# A minibinder against glutathione S-transferase

The target, glutathione S-transferase: MRLFFYPHACSMAIHIALKETGQEFDTEFVDLSTKVTGSGLDYLKINPKGAVPALGLENGKVITEVTTILTYLADLVPEKNLIPKSSSFERYEMMSLLSFISMDIHKNFSAFFYKEKIDSWIEVSKHKLSRSFDFIENKLQSNQYLNGNEISIADFYFFVMLHWCDYFSIDLEKWPKILNLKYNLGKRSSVQEVLKFESSIVL

The starting binder, 84 residues long: SEAERALRKLERRVERLIEKNSDPKVNKNARKMLQRVVDAVLDGDASSADVKYEIKHLYFFVMFNFPDFDEDTTAAFRELHLAF

Co-folded model of the target and the binder:
């Protein structure tokens, strides 16, 4: 398998998941400004949406979208319990949580990434992020992870969102359970190895 | 050393960005992250990976929060990164 990535982008969730699932993989840097890969390929021929992540399979097929790639990887190793079984109701609760992270957290960072800052869009986005974090903080209760006391693919995705809070001066002090989760996830060898690897890429 | 010269250049560039920026929270965070880079570069026991992490972390913060971020600033980050 090959991960098409950009350092510290949402593709980092897949990079963490590849480590956590014990997969054999390589990585390929994508220059998001030129859409050219580190090996000189036209990235738009690999993913016409031009975004990372993309996961290239050995059969030549390509999977895109964070939640879909995470689900695929978790289903390769059902014994690790990174996702509820496909026959269970809990599977749909996980899909709902992943959609919430994607639509109500991840998408609300778009204003912060935009080259020209639009203040009203940033203020609305901060408000929406705060409401989403209020929901997650209440959902965590006494649990170690988003889906209970075992780590799941939702934690991999959410960690990247929390890592971005450092870049956009979003303080997590209002949400002590989320802050504790970020700290505990940051201690995992998979997360530390991915952060160090992606930080080594010369931009 | 080469790393110390690159660090001084980066410090000057980041301070210039801070001087032009009116958001005190962004400026405080930039100085805090810059200090982490300084401490990592000057620590005799810091690993190459730990130094690169701090450089990259500051790079993304500066790129996303400072409208005057430019190619000369990118070059200063690259020069320091390549010293490790």
């Amino acid at each position: 398998m090959r991960l098409f990535f950009y350092p510290h982008a949402c593709s980092m969730a897949i990079h963490i998941a590849l480590k956590e699932t014990g997969q054999e993989f390589d990585t390929e840097f994508v220059d998001l400004s030129t859409k050219v890969t580190g090996s000189g390929l036209d990235y738009l021929k690999i993913n016409p949406k031009g975004a990372v992540p993309a996961l290239g399979l050995e059969n030549g097929k390509v999977i895109t979208e964070v939640t879909t790639i995470l689900t695929y990887l978790a289903d390769l190793v059902p014994e690790k319990n990174l996702i509820p079984k496909s026959s269970s109701f809990e599977r749909y609760e996980m899909m709902s949580l992943l959609s919430f992270i994607s639509m109500d957290i991840h998408k609300n960072f778009s204003a912060f990434f935009y080259k020209e800052k639009i203040d009203s869009w940033i203020e609305v986005s901060k408000h929406k992020l705060s409401r989403s974090f209020d929901f997650i903080e209440n959902k965590l209760q006494s649990n170690q992870y988003l889906n209970g006391n075992e780590i799941s693919i939702a934690d991999f995705y959410f960690f990247v969102m929390l890592h971005w809070c450092d870049y956009f001066s979003i303080d997590l002090e209002k949400w002590p359970k989320i802050l504790n989760l970020k700290y505990n996830l940051g201690k995992r060898s998979s997360v530390q190895e991915v952060l160090k690897f992606e930080s080594s890429i010369v931009l | 050393s080469e790393a110390e010269r690159a660090l001084r250049k980066l410090e000057r560039r980041v301070e210039r960005l801070i001087e032009k920026n009116s958001d005190p929270k962004v400026n405080k965070n930039a100085r805090k992250m810059l200090q982490r880079v300084v401490d990592a570069v000057l620590d005799g026991d810091a690993s190459s990976a730990d130094v690169k992490y701090e450089i990259k972390h500051l790079y993304f913060f500066v790129m996303f929060n400072f409208p005057d971020f430019d190619e000369d600033t990118t070059a200063a980050f690259r020069e320091l990164h390549l010293a490790f």

The site combined the target's aromatic residues Phe113, Tyr167 and Phe168 with a loop bearing Tyr6 and His8 and with the chain's end, from Leu195 to Leu203. The binder laid its third helix across this surface, flanked by its second and fourth. All structures and binding outcomes here were predicted from models, not measured.

## Trial 1: Asn29→Asp and Phe61→Ile

For the binder in complex with the target, Asn29→Asp with Phe61→Ile was predicted to enhance affinity. In the second helix, Asp29 retained asparagine's hydrogen bond to the target's Ser169. In the third, Ile61 lay against the target's Tyr167, as phenylalanine had. Binder Lys25 lost its salt bridge to the target's Asp171. These contacts did not explain the gain, and neither edit could be credited alone. Both entered the running best.

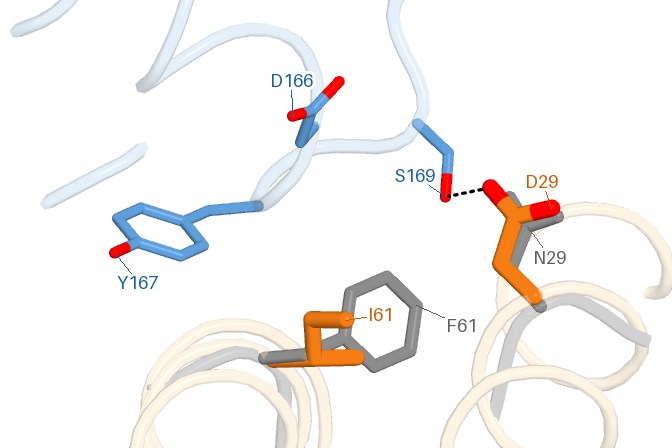
Asn29→Asp and Phe61→Ile near the target's Asp166, Tyr167 and Ser169, with old side chains gray, new ones orange and target residues blue. In every panel, a dashed line is a polar contact in that particular model; a bond that most other predictions lack is treated as absent in the text.

## Trial 2: Phe60→Ile

If Phe60→Ile were made, binding would probably be about the same. From the third helix, phenylalanine had reached the target's Tyr6, Pro7, His8, Tyr167 and Leu203. The smaller isoleucine touched only His8 and Tyr167, and binder Phe64 slipped away from Tyr167. A nonpolar group against His8 and Tyr167 apparently sufficed. The edit was not kept.

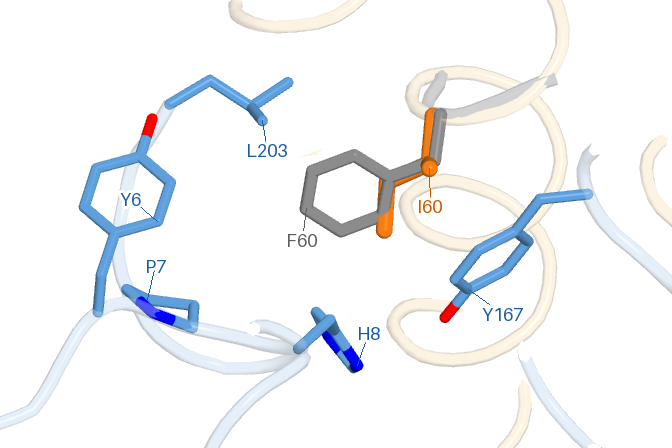
Phe60→Ile with the target's Tyr6, Pro7, His8, Tyr167 and Leu203.

## Trial 3: Ile61→Met and Asn65→Asp

In silico, the affinity of the variant carrying Ile61→Met and Asn65→Asp fell far below that of the running best. Ile61 had rested on the target's Tyr167, while Asn65, a helical turn away, hydrogen-bonded to that residue's backbone. The variant could not be placed reliably on the target. Aspartate lacks asparagine's donor group and might repel a backbone carbonyl, but methionine could also have contributed. Both edits were dropped.

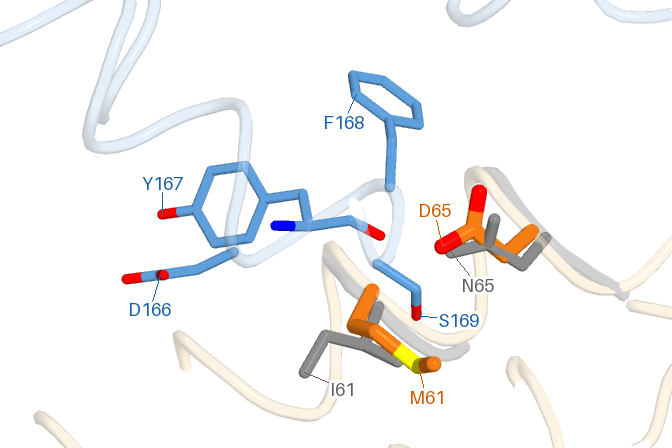
Ile61→Met and Asn65→Asp, overlaid on the earlier design's pose beside the target's Asp166, Tyr167, Phe168 and Ser169.

## Trial 4: His57→Gln

His57→Gln was an affinity-reducing change in the model. Histidine, in the third helix, had lain against the target's Asp166 and Tyr167. Glutamine stayed on Tyr167 and formed hydrogen bonds to it and to the target's His163, but left Asp166. The flat ring may have fitted better than a flexible amide, whose new bonds had to repay the cost of shedding water. His57 stayed.

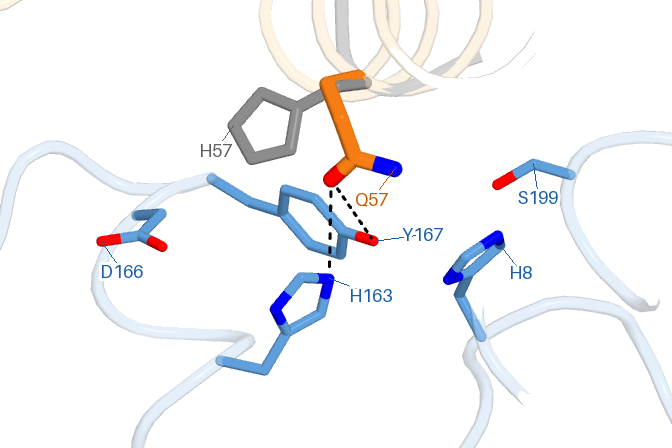
His57→Gln with the target's His8, His163, Asp166, Tyr167 and Ser199.

## Trial 5: Leu82→Pro

With Leu82→Pro, binding would probably be severely compromised. Leucine, in the fourth helix, had covered the target's Val202, whereas proline made no lasting contact. Binder Arg78 also lost its contact with Val202, and binder His81 came away from the target's Ser200. Proline cannot donate a backbone hydrogen bond, so it plausibly distorted the helix end besides removing a hydrophobic contact. Leu82 was retained.

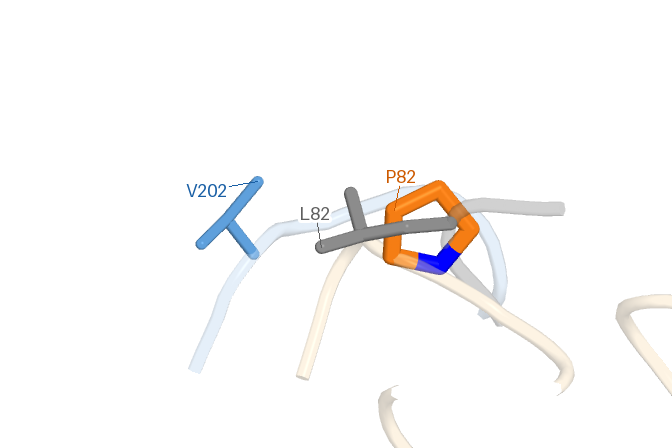
Leu82→Pro beside the target's Val202.

## Trial 6: Lys56→Gln

The computed affinity of the Lys56→Gln variant improved over the running best. Lysine, in the third helix, had touched the target's Ser199 and hydrogen-bonded to the backbone of its Ile201. Glutamine preserved these interactions, added a hydrogen bond to the target's His8 and settled against its Leu203. A neutral amide, able both to donate and to accept, seemed well suited to bridging the target's early loop and its tail. The edit was carried forward.

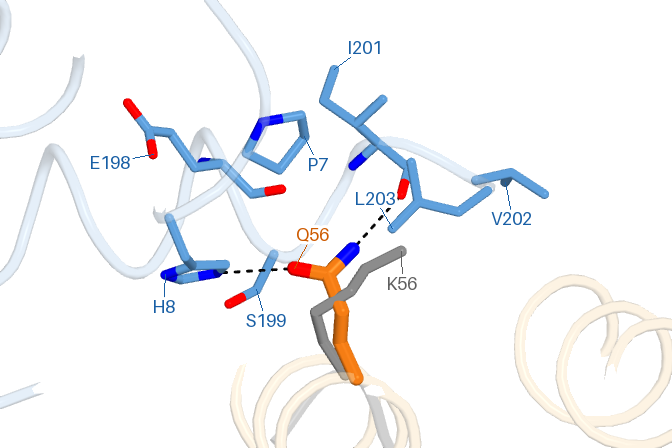
Lys56→Gln with the target's Pro7, His8, Glu198, Ser199, Ile201, Val202 and Leu203.

## Trial 7: Phe60→Ile

Made alongside Gln56, Phe60→Ile was predicted to be affinity-neutral. Isoleucine held the target's His8 and Tyr167 but gave up Tyr6 and Leu203. Binder Phe64 again left Tyr167, while binder Gln56 drew against His8. The result reinforced the inference that position 60 did not need an aromatic ring. The running best kept Phe60.

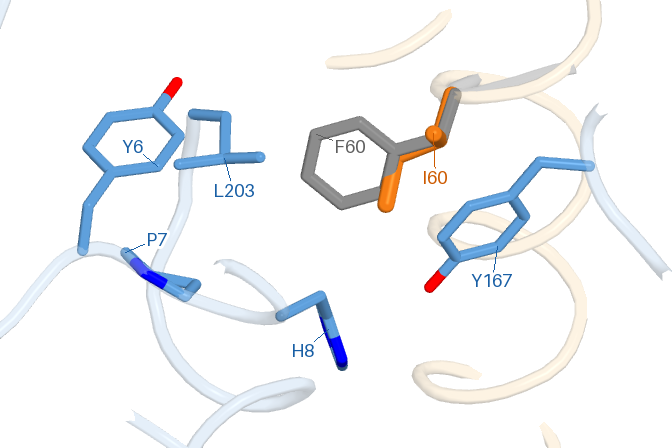
Phe60→Ile among the target's Tyr6, Pro7, His8, Tyr167 and Leu203.

## Trial 8: Tyr59→Phe

If Tyr59→Phe were made, binding would probably be little changed. Either ring, projecting from the third helix, leaned on the target's Leu203, suggesting that the hydroxyl contributed little. Binder Gln56 gained a hydrogen bond to the backbone of the target's Glu198, without evident benefit. Tyr59 remained.

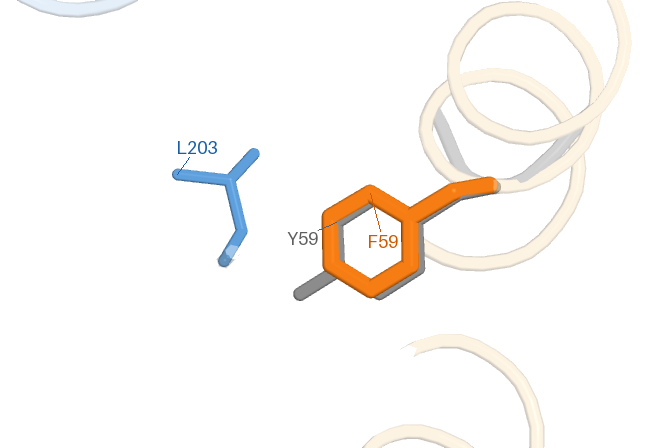
Tyr59→Phe beside the target's Leu203.

## Trial 9: Phe60→Asn

In silico, the Phe60→Asn variant's affinity declined relative to the running best. Asparagine touched and hydrogen-bonded to the target's Tyr167 but abandoned Tyr6, His8 and Leu203. Binder Gln56 lost its hydrogen bonds to the target's His8 and Ile201, and a salt bridge gained between binder Asp50 and the target's Lys196 did not compensate. Since isoleucine had been tolerated, position 60 appeared to need nonpolar bulk. The edit was discarded.

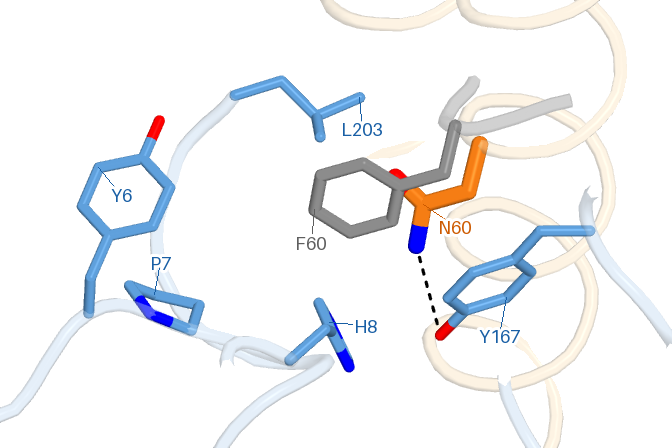
Phe60→Asn with the target's Tyr6, Pro7, His8, Tyr167 and Leu203.

## Trial 10: Asn65→Phe

Asn65→Phe was predicted to reduce affinity sharply. Phenylalanine met the target's Lys117 and Phe168 but could not reproduce asparagine's hydrogen bond to the Tyr167 backbone. Binder Lys25 separated from the target's Ser169, and binder Phe64 from Tyr167. The bulky ring may have both removed a polar anchor and displaced its neighbors. Asn65 stayed.

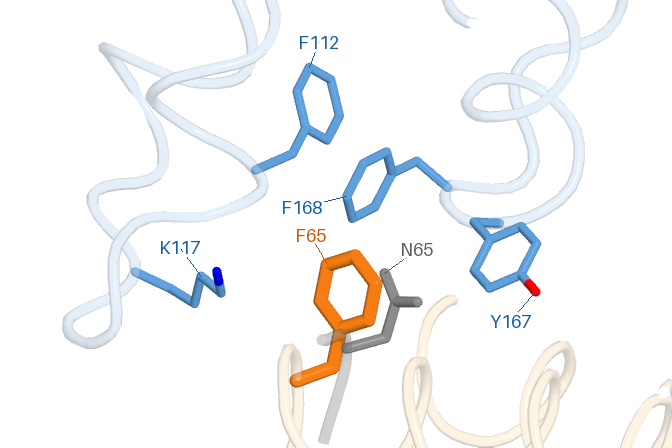
Asn65→Phe with the target's Phe112, Lys117, Tyr167 and Phe168.

## Trial 11: Asn65→Lys

Were Asn65→Lys made, binding would probably be greatly weakened. Lysine lay along the target's Phe168 and, although a donor, did not bond to the Tyr167 backbone. Binder Phe64 and Lys25 lost the same contacts as in the previous trial, and Lys25 came near the like charge of the target's Lys126. Taken together, the variants at position 65 suggested a need for a short, precisely placed donor. The running best was unchanged.

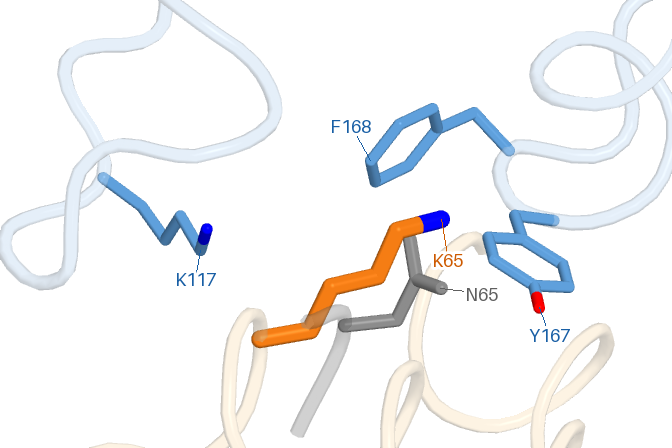
Asn65→Lys with the target's Lys117, Tyr167 and Phe168.

## Trial 12: Phe64→Val and Phe69→Leu

With Phe64→Val and Phe69→Leu together, modeled affinity dropped far below that of the running best. Phe64, in the third helix, had nestled among the target's Phe113, Tyr167 and Phe168. Valine reached only Phe168, though its backbone still bonded to the target's Lys117. Binder position 69, in a loop, had no persistent target contact with either residue. Lost aromatic packing was a plausible cause, but an effect of Leu69 on the binder's fold could not be excluded. Neither edit was kept.

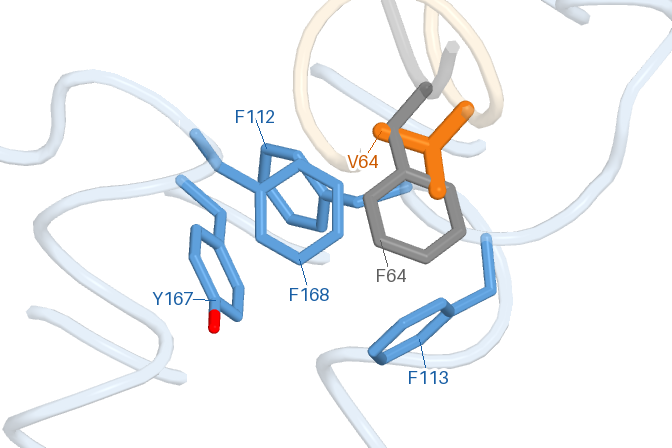
Phe64→Val with the target's Phe112, Phe113, Tyr167 and Phe168.

## Trial 13: Phe64→Met

Phe64→Met was a strongly affinity-reducing change in the prediction. Methionine maintained contact with the target's Phe113 and Phe168, and the backbone bond to Lys117, but missed Tyr167. That loss alone was an incomplete explanation, since the Ile60 variants had tolerated it. More likely, a flexible chain could not replace a broad, rigid ring within the aromatic cluster. Phe64 was retained.

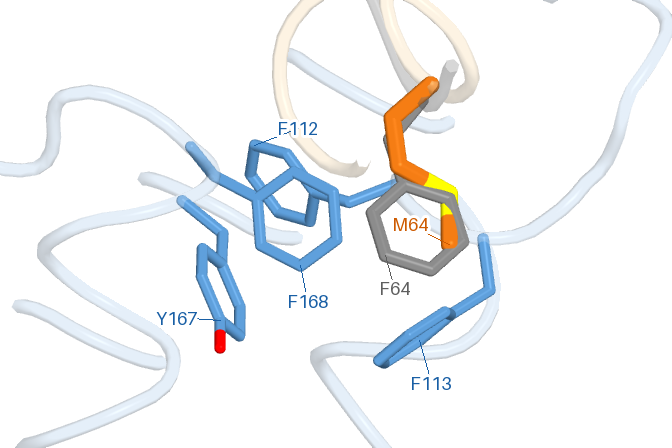
Phe64→Met among the target's Phe112, Phe113, Tyr167 and Phe168.

## Trial 14: Tyr53→His

If Tyr53→His were made, binding would probably be compromised. Tyrosine, early in the third helix, had spread over the target's Leu195 and Ser199. Histidine exchanged this packing for a hydrogen bond to Ser199. The smaller, more polar ring presumably gave up more in hydrophobic burial than the bond returned. Tyr53 stayed.

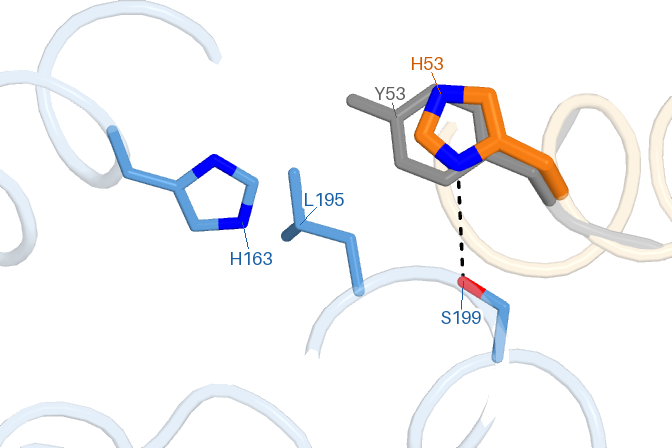
Tyr53→His with the target's His163, Leu195 and Ser199.

## Trial 15: Ile61→Lys

In silico, the Ile61→Lys variant's affinity improved over the running best. Isoleucine had only rested against the target's Tyr167. Lysine kept that contact while hydrogen-bonding to the target's Ser169 and to the backbones of Asp166 and Tyr167. Binder Met33 also came to touch Asp166, and binder His57 formed a hydrogen bond to it. Lysine seemed to serve twice, its hydrocarbon stem covering the ring and its ammonium tip meeting oxygens near the end of a target helix. The edit was kept.

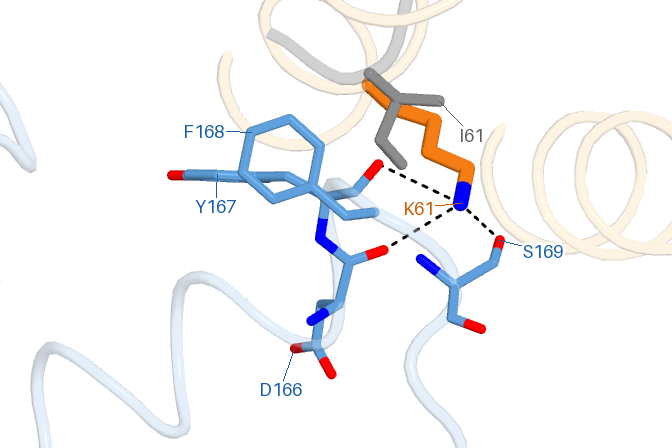
Ile61→Lys with the target's Asp166, Tyr167, Phe168 and Ser169.

## The final design

The best design overall came from trial 15: SEAERALRKLERRVERLIEKNSDPKVNKDARKMLQRVVDAVLDGDASSADVKYEIQHLYFKVMFNFPDFDEDTTAAFRELHLAF

It differed from the start by Asn29→Asp, Lys56→Gln and Phe61→Lys. Its interface was modeled with confidence, and its predicted binding was far better than the starting binder's.

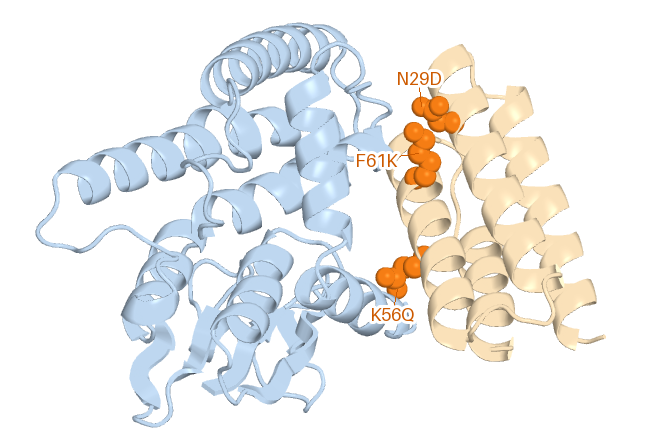
The whole final complex, with the target pale blue, the binder pale orange and the side chains that differ from the start as orange spheres.

## What this target wants from a binder

The predictions favored a third helix that joined nonpolar packing to well-placed hydrogen bonds. They preferred phenylalanine at binder position 64, against the target's Phe113, Tyr167 and Phe168, and asparagine at 65, bonded to the Tyr167 backbone. Around the target's Asp166 and Tyr167, they favored binder Lys61 and His57, with Asp29 nearby at Ser169, although its separate contribution was untested.

Toward the target's tail, they favored binder Gln56 bridging His8 and Ile201, Tyr53 over Leu195, and Leu82 on Val202. There was more latitude at binder position 60, which accepted phenylalanine or isoleucine, and at 59, which accepted tyrosine or phenylalanine.

The predictions disfavored proline at 82, long or bulky residues at 65 and loss of the ring at 64. They also disfavored trading packing for hydrogen bonds, as at 53, 57 and 60. The single edits that raised predicted affinity added such bonds while preserving the packing already in place.